# An antibody Fv against a Marivivens thioesterase, substitution by substitution

The surface covered by this antibody ran from a helical stretch, across some loops, and onto neighboring strands. It offered arginines on one side, glutamates and a lysine on the other, and scattered nonpolar footholds, including a leucine, prolines and a tryptophan. It belonged to a thioesterase from Marivivens.

The target sequence was: MTVSDDTRARIRDSFAKQSAMALIHAEIPVIEEGRAEIEIPHWDGVLQQHGYVHGGVVGMIADSAAGYAAMTVVPEGTSVLTVEYKINMVAPANGDKIVAKGSVLRAGRTLLLTKADVYAVKDGTETLCAVMQQTIMAMHGKGER

The starting Fv was: VH: QVQLQESGPGLVAPSQSLSITCTVSGFSLIFSHINWVRQPPGKGLEWLGMIWGLGDTSYNSALKSRLSISKDNSKSQVFLKMNSLHTDDTARYYCARRYQGPMDYWGQGTTLTVSS VL: DIVLTQSPASLSASVGETVTITCRASGNVNTELAWYQQKQGKSPQLLVYYTDELEDGVPSRFSGSGSGTQYSLKINSLQPEDFGSYYCQHHDLTHPTFGGGTKLEIK

Predicted starting complex, target first:
């Protein structure tokens, strides 16, 4: 499941332009065909009042990881837009880092079904803390005039 | 242009403290992460620590008790402090920007000699 | 606590040869591995990151590869300006570490 060098570079450039990702110390270590992974460290700036990673931050990395997974399987020049998602927090987001693993479940011409599973990582052990399912719209031919 | 430049005392006696300043330009310290790396004469690179854009820090575990990294965003400056210097701390000290994983821009470095 | 072991520690080669430098990690670094070039008296310069992604402006004769614990930097058709030292780095999110370095001397 190898993505082209051009596609990886395009996605890294897009990620770098998201200043919100820099604020939460996010990086995107995995970009593969139909898959992307975003990680953040556990640190004071992303915590909710009980010391777990804020659910909104978990949602942000889940949405972006699945969105970038979709970008790996759409044609060049096609943009993607989140239509909707549902996320369930299934355990506290508590670890040394949090990793959102996005993947494409089904790619249609107009709609893509994606998911993200979010893990808290502690001492190399991953514990599932959130699951998300997402619908993405492919925006074809926007710049073809 | 992205630039980083280190400045420090050059020569310091054993058991004293070091303070080195990294002055940056061409990018914002609020959205950037700065690392400190040293290189003893004729030897390899050793990561010392990092300060994230919003001020959180990570340190080399072997040196953590002696290191402190801080910054002043309004002056575009990052500071490395190291206590209880030994002659083994003699090295060239670099600051470098972390950008999406690796360190893409480095300063020219400043040499610290720890000697009586 | 990842330790990176580079080999060889030093290497001599002629212009036009192909050389390969290796970096072995004490544990899985999940492809988060970079290579830096340092010429005598200069600061390190980034060549490769995430195992095989070339930094802008780096000549295509440089290439990285590897997975798990085994990584390599290959320089095809060695040029005089490639003389210097090379370092691998695990660019871990919170605790990056460097390899011990490889000195490349041009005959």
């Amino acid at each position: 499941m190898t993505v082209s060098d051009d596609t990886r570079a395009r996605i890294r450039d897009s990620f770098a332009k998201q200043s919100a990702m820099a604020l939460i110390h996010a990086e995107i270590p995995v970009i593969e065909e139909g898959r992307a992974e975003i990680e953040i460290p556990h640190w004071d700036g992303v915590l909710q009042q009980h010391g777990y990673v804020h659910g909104g931050v978990v949602g942000m990395i889940a949405d972006s990881a699945a969105g970038y997974a979709a970008m790996t399987v759409v044609p060049e020049g096609t943009s993607v837009l989140t239509v909707e998602y549902k996320i369930n927090m299934v355990a506290p987001a508590n670890g040394d880092k949090i990793v959102a693993k996005g993947s494409v479940l089904r790619a249609g011409r107009t709609l893509l079904l994606t998911k993200a599973d979010v893990y808290a990582v502690k001492d190399g052990t991953e514990t599932l803390c959130a699951v998300m399912q997402q619908t993405i719209m492919a925006m074809h031919g926007k710049g073809e005039r | 242009q992205v630039q980083l430049q280190e400045s420090g005392p050059g020569l310091v006696a054993p058991s004293q403290s070091l303070s080195i300043t990294c002055t940056v330009s061409g990018f914002s310290l609020i959205f950037s992460h700065i690392n400190w790396v040293r290189q003893p004469p004729g030897k390899g690179l050793e990561w010392l620590g990092m300060i994230w854009g919003l001020g959180d820090t990570s340190y080399n575990s072997a040196l953590k008790s002696r290191l402190s990294i801080s910054k002043d965003n309004s002056k575009s400056q990052v500071f490395l402090k190291m206590n209880s210097l030994h002659t083994d701390d003699t090295a060239r000290y670099y600051c470098a920007r972390r950008y999406q994983g690796p360190m893409d821009y480095w300063g020219q470095g400043t040499t610290l000699t720890v000697s009586s | 606590d990842i330790v990176l072991t580079q080999s060889p520690a030093s290497l001599s080669a002629s212009v036009g040869e192909t050389v390969t430098i290796t970096c072995r990690a004490s544990g899985n670094v999940n492809t988060e591995l970079a290579w830096y070039q340092q010429k005598q008296g200069k600061s390190p310069q980034l060549l490769v990151y995430y195992t095989d992604e070339l930094e802008d402006g780096v000549p295509s004769r440089f290439s990285g590869s590897g997975s798990g614990t085994q990584y390599s930097l290959k320089i095809n058709s060695l040029q005089p300006e490639d003389f210097g030292s090379y370092y691998c780095q695990h660019h871990d999110l919170t605790h990056p570490t460097f390899g011990g370095g490889t000195k490349l001397e041009i005959k």

Every structure and outcome here came from a computer model's assessment of the interface, and none was measured. Residues are numbered sequentially along each chain, without an antibody numbering scheme. I will call the binder's residues heavy-chain or light-chain, so any other residue is the target's. Each mutant was built from, and compared with, the best design up to that point, the working design.

## Heavy-chain D56F and light-chain L93K

We began with heavy-chain D56, which rested against W43, and light-chain L93, which lay among E27, E39, I40, P41 and K97. With phenylalanine and lysine in their places, predicted binding was greatly reduced, and the model found no reliable placement for the antibody. A lysine near glutamates might have looked attractive, but it may have sacrificed the leucine's packing. Either substitution could have been responsible.

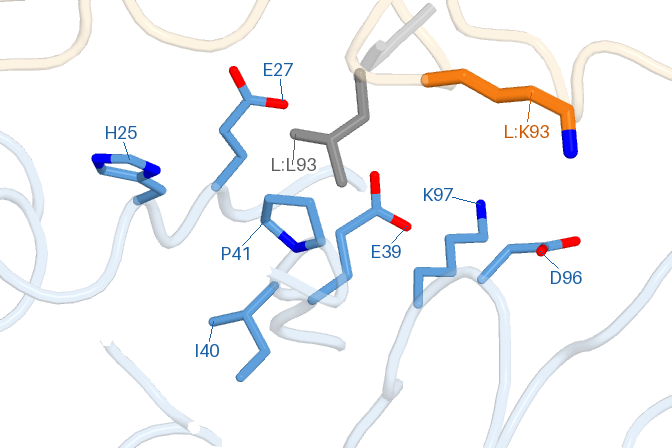
Light-chain L93K, with the old side chain gray, the new one orange, and target residues including E27, E39, P41 and K97 blue. Here and below, any dashes link polar atoms that lie close in one sampled model; the discussion ignores those that don't recur across predictions.

## Heavy-chain G53R and light-chain E53S

Heavy-chain G53, which grazed H25, became arginine, while light-chain E53, salt-bridged to R8 and R12, became serine. Predicted binding was essentially unchanged, and the starting design stayed. The serine made no lasting contact, and the arginine only skimmed A22, L23 and H25. Elsewhere, heavy-chain L54 left L23, but new contacts, including a hydrogen bond from heavy-chain D56 to H25, may have offset the losses.

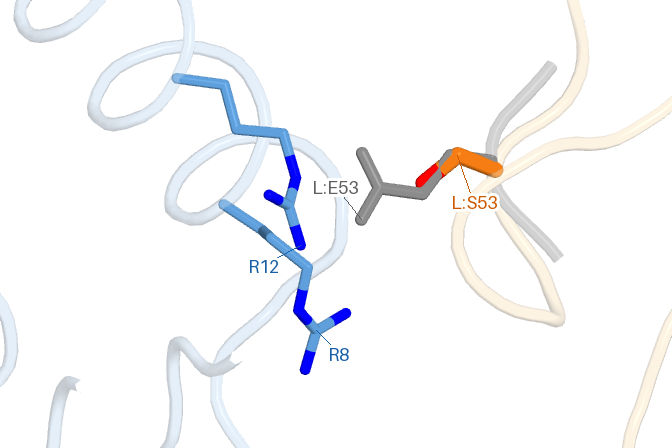
Light-chain E53S beside target R8 and R12.

## Heavy-chain R98K and light-chain E32F

Next, lysine replaced heavy-chain R98, the salt-bridge partner of E27, and phenylalanine replaced light-chain E32, which touched P29 close to the like-charged E39. The calculation strongly disfavored the pair. It yielded no dependable complex, so the contacts could not tell us why.

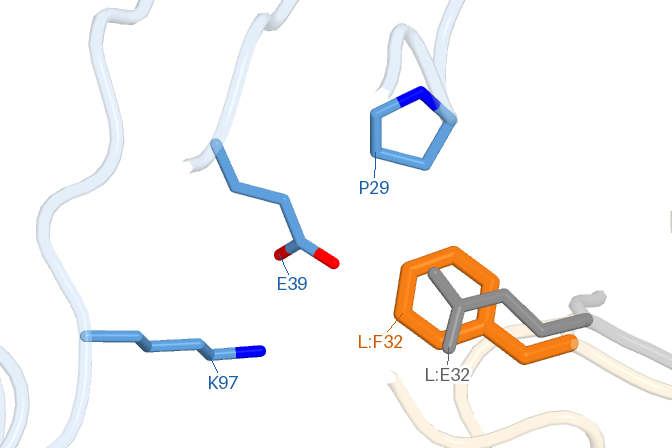
Light-chain E32F with target P29, E39 and K97.

## Heavy-chain L54D

Heavy-chain L54 nestled against L23 and W43, and it alone was changed, to aspartate. Predicted affinity decreased sharply, and the binding orientation became uncertain. The likely reason was that a carboxylate gives up water reluctantly and gains little from nonpolar neighbors.

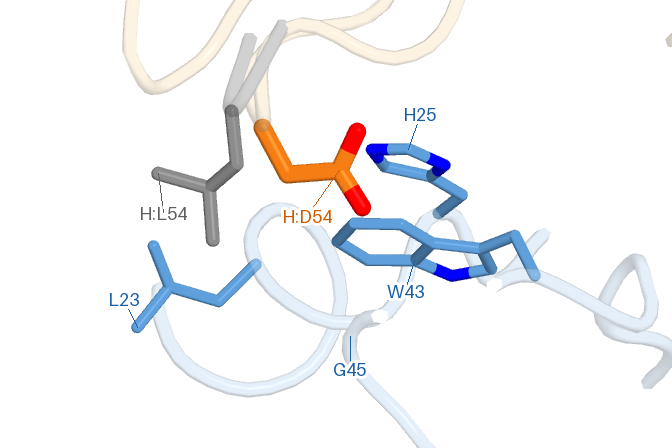
Heavy-chain L54D, laid onto the earlier design's pose, near target L23, H25 and W43.

## Heavy-chain Y99Q and light-chain E32K

Heavy-chain Y99, in faint contact with A16, became glutamine. Light-chain E32, beside P29 and E39, became lysine. Predicted affinity increased, and this became the working design. The glutamine had no steady partner, whereas the lysine formed a salt bridge with E39, despite having K97 nearby. Turning repulsion into attraction was a plausible explanation, although neither substitution was tested alone.

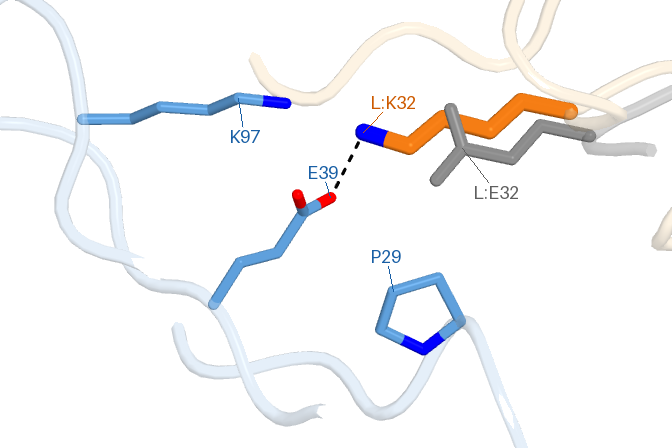
Light-chain E32K with target P29, E39 and K97.

## Heavy-chain D56P and light-chain Y50R

This mutant put proline at heavy-chain D56, next to W43, and arginine at light-chain Y50, which leaned on R12 and P29. It was heavily disfavored by the calculation, and no trustworthy arrangement emerged. Proline might have distorted its loop, or the new arginine might have been repelled by R12.

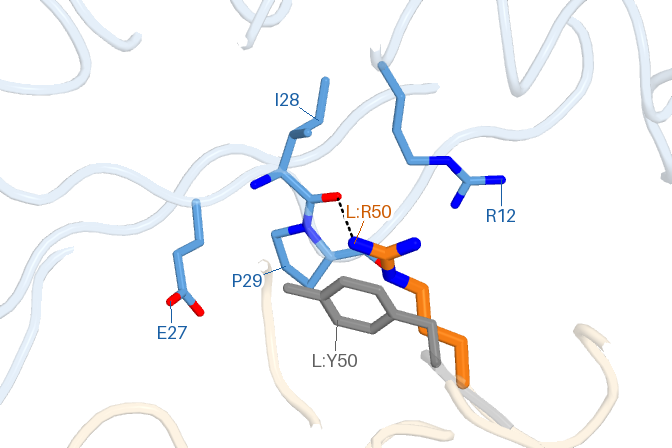
Light-chain Y50R with target R12, E27, I28 and P29.

## Light-chain Y50I and E53H

Here light-chain Y50, against R12 and P29, became isoleucine, and light-chain E53, paired with R8 and R12, became histidine. A large decrease in predicted affinity followed, without a settled structure to inspect. Removing an aromatic ring and a negative charge together may have left the target's arginines poorly matched.

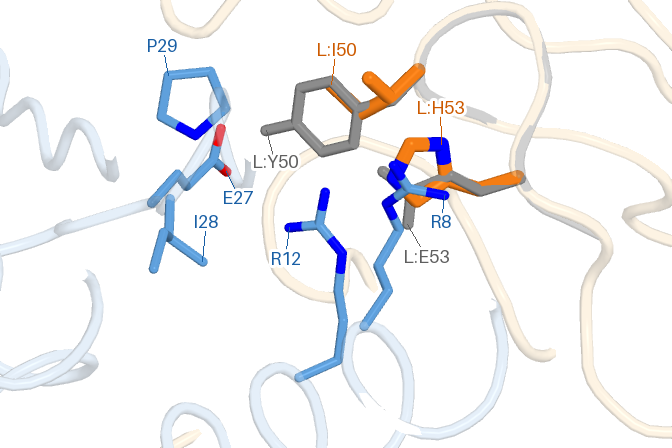
Light-chain Y50I and E53H, laid onto the earlier design's pose, near target R8, R12 and P29.

## Heavy-chain F31L and light-chain Y49K

Leucine replaced heavy-chain F31, which covered S19 and L23, and lysine replaced light-chain Y49, a framework residue lying against R12. Predicted binding was reduced. The leucine merely brushed A22, and the lysine held on to nothing. Other contacts shifted too: heavy-chain Q100 and G101 lost their hydrogen bonds to the target, while light-chain D52 gained a salt bridge to R8. Either missing ring could have mattered.

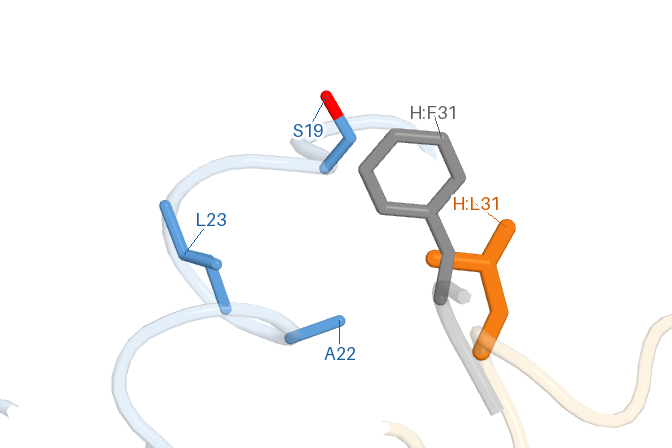
Heavy-chain F31L with target S19, A22 and L23.

## Heavy-chain F31I

The same heavy-chain F31, over S19 and L23, was then changed to isoleucine by itself. The calculation disfavored it. Isoleucine still reached S19 and L23, so the contacts did not explain the loss; perhaps a broad, flat ring fitted this helical surface better than a branched side chain.

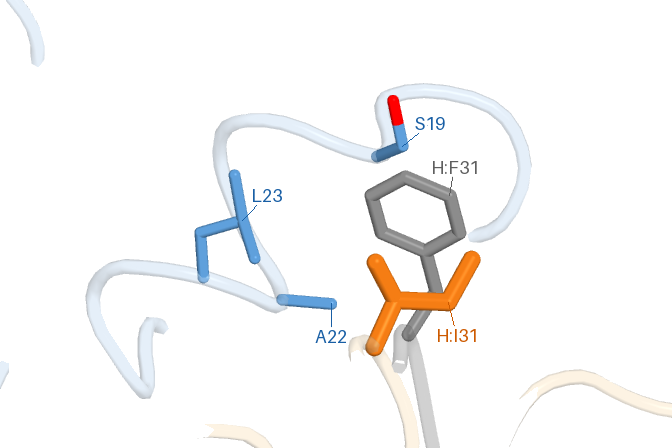
Heavy-chain F31I with target S19, A22 and L23.

## Heavy-chain Q99F and light-chain Y50T

Heavy-chain Q99, which had no regular contact, became phenylalanine, and light-chain Y50, on R12 and P29, became threonine. Predicted affinity fell steeply, and the model could not place the antibody with confidence. Threonine was probably too short to stand in for tyrosine, though the added heavy-chain bulk could also have interfered.

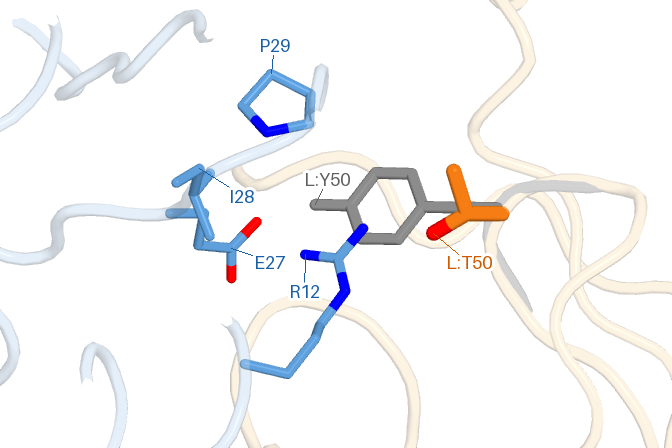
Light-chain Y50T, laid onto the earlier design's pose, near target R12 and P29.

## Heavy-chain W52Y and Q100N

Heavy-chain W52 lay against H25, while heavy-chain Q100 touched A16 and hydrogen-bonded to the backbone of R12. Changing them to tyrosine and asparagine reduced predicted binding. The tyrosine kept H25, but the asparagine hardly reached R12 or A16. Heavy-chain R98 and G101 also let go of E27, which paired with light-chain K32 instead. The shorter amide may have unsettled CDR-H3, although the smaller ring could have contributed.

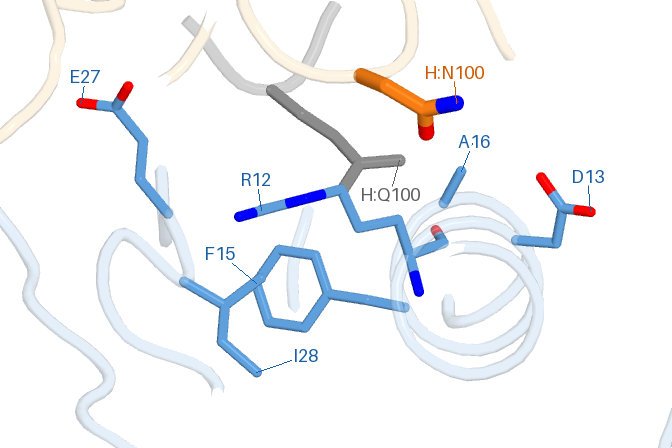
Heavy-chain Q100N with target residues including R12, F15, A16 and E27.

## Heavy-chain R98K

Now heavy-chain R98, salt-bridged to E27, became lysine with no accompanying substitution. Predicted binding improved, and the lysine was carried forward. The salt bridge remained, so the contacts offered no clear reason for the gain. The earlier loss with this substitution may therefore have come from its partner, light-chain E32F, though the background had also changed.

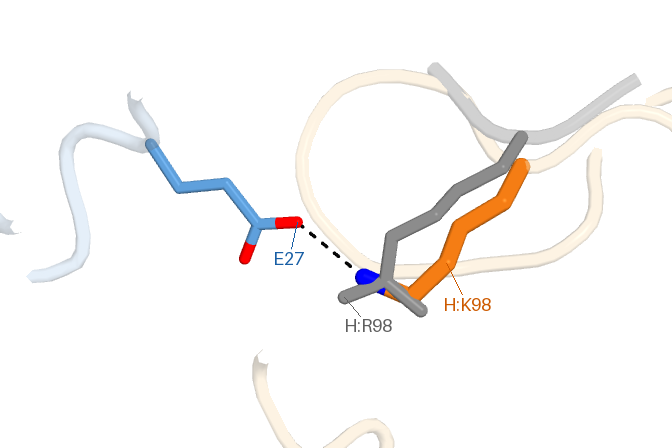
Heavy-chain R98K beside target E27.

## Heavy-chain F31I and light-chain Y50H

Isoleucine again replaced heavy-chain F31 over S19 and L23, this time with histidine replacing light-chain Y50 at R12 and P29. This mutant was strongly disfavored by the calculation. The isoleucine moved to A22, while the histidine kept the tyrosine's neighbors and even hydrogen-bonded to R12. Isoleucine alone had cost less in an earlier background, suggesting that histidine added to the loss despite its new bond.

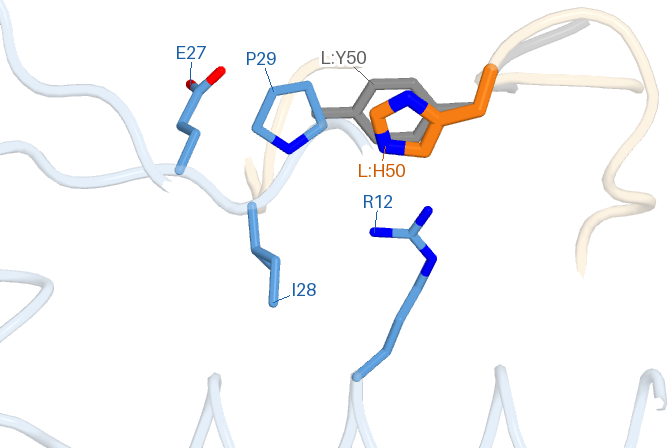
Light-chain Y50H with target R12, E27, I28 and P29.

## Heavy-chain I30V and light-chain E53D

Each of these substitutions removed one carbon, from heavy-chain I30 at the fringe of L23 and from light-chain E53 at R8 and R12. Predicted affinity decreased. The valine stayed peripheral, and the aspartate kept the salt bridges but no longer packed against R8. Its shorter reach might have strained the pairing, but the valine could not be ruled out.

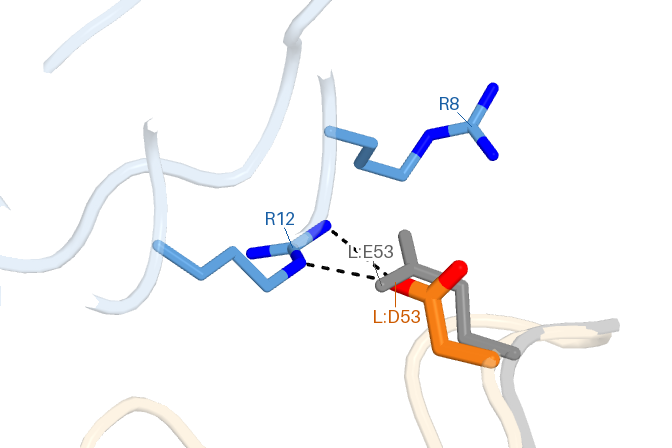
Light-chain E53D beside target R8 and R12.

## Heavy-chain W52S and D56W

Heavy-chain W52, on H25, became serine, and heavy-chain D56, on W43, became tryptophan. The result was much weaker predicted binding. Yet the serine hydrogen-bonded to H25, and the new tryptophan met H25 and W43. Meanwhile, light-chain L93 shifted toward H25 and lost E27, E39 and K97, which suggested that the local gains came with a poorer overall fit.

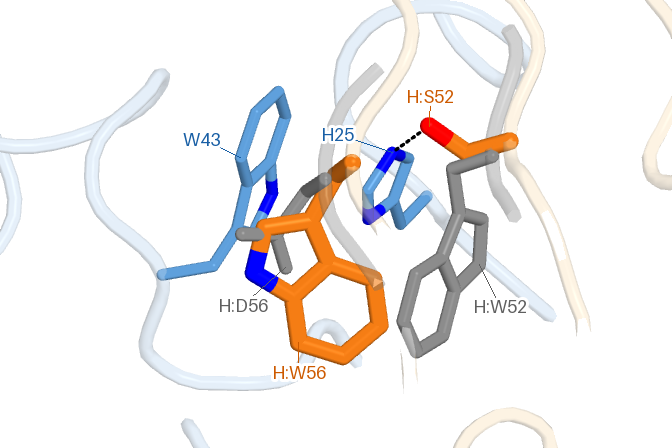
Heavy-chain W52S and D56W with target H25 and W43.

## Light-chain Y50A and E53R

Alanine took the place of light-chain Y50 at R12 and P29, and arginine that of light-chain E53 at R8 and R12. Predicted binding dropped markedly, leaving no credible bound structure. The pair probably stripped away packing while pointing a positive charge at an already positive patch.

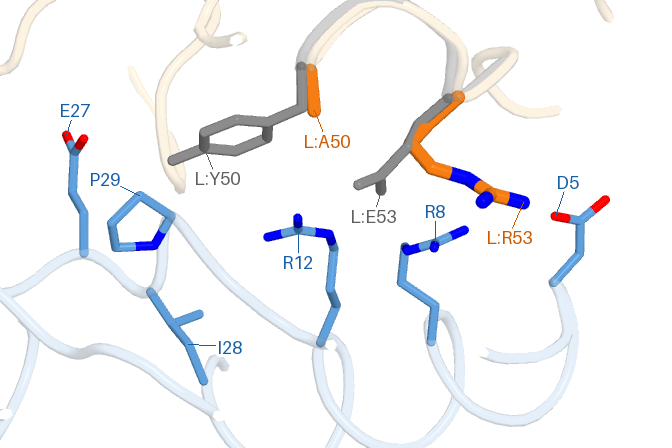
Light-chain Y50A and E53R, laid onto the earlier design's pose, near target R8, R12 and P29.

## Heavy-chain H33N and light-chain N30D

Heavy-chain H33, only just in reach of A22 and H25, became asparagine, and light-chain N30, with no persistent contact, became aspartate. The calculation favored this mutant, and it became the working design. Neither new residue engaged the target steadily, so the gain was unexplained by contacts and may have been indirect.

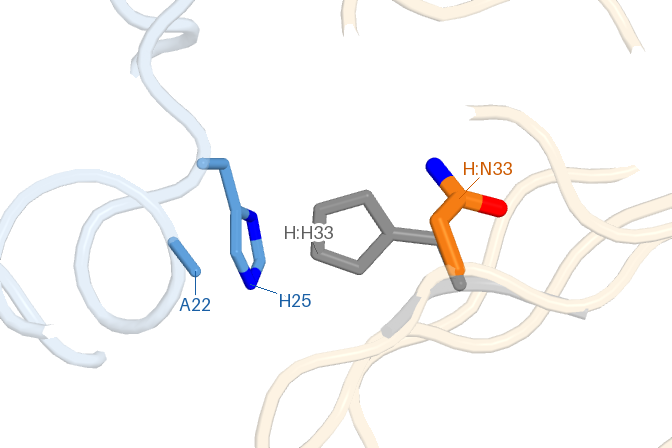
Heavy-chain H33N near target A22 and H25.

## The substitutions carried forward

That last mutant was the best overall. It carried heavy-chain H33N, R98K and Y99Q with light-chain N30D and E32K. Its interface was modelled with confidence, and its predicted binding was far better than at the start.

The final sequence was: VH: QVQLQESGPGLVAPSQSLSITCTVSGFSLIFSNINWVRQPPGKGLEWLGMIWGLGDTSYNSALKSRLSISKDNSKSQVFLKMNSLHTDDTARYYCARKQQGPMDYWGQGTTLTVSS VL: DIVLTQSPASLSASVGETVTITCRASGNVDTKLAWYQQKQGKSPQLLVYYTDELEDGVPSRFSGSGSGTQYSLKINSLQPEDFGSYYCQHHDLTHPTFGGGTKLEIK

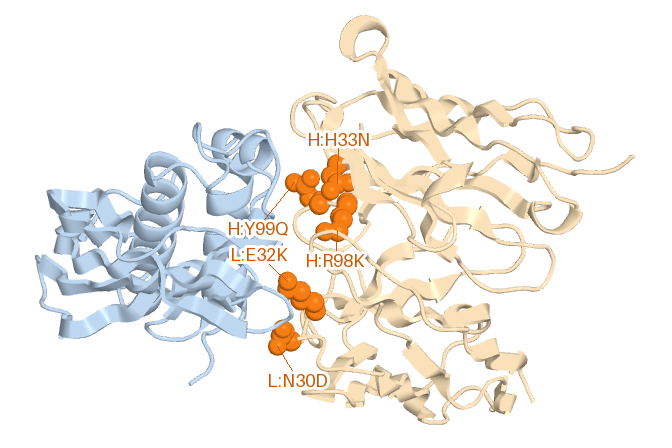
The final complex, with the target pale blue, the binder pale orange, and side chains that differ from the start as orange spheres.

So what did this target want? At its glutamates, the predictions favored lysines: heavy-chain K98 facing E27, a gain seen in isolation, and light-chain K32 facing E39, a gain seen as part of a pair. At its arginines, the favored design kept light-chain Y49 and Y50 against R12, with light-chain E53 reaching R8 and R12, although serine there was tolerated in one pairing.

Elsewhere the predictions favored nonpolar packing. Single substitutions supported the ring of heavy-chain F31 over S19 and L23, and hydrophobic heavy-chain L54 beside L23. With less direct support, heavy-chain W52 stayed on H25, heavy-chain D56 by W43, heavy-chain Q100 on F15 and A16, and light-chain L93 across the strands.

The predictions argued against an acid in place of heavy-chain L54, positive charges facing R8 and R12, and replacing light-chain Y50. Every mutant that lost that tyrosine was strongly disfavored, though each also carried a second substitution.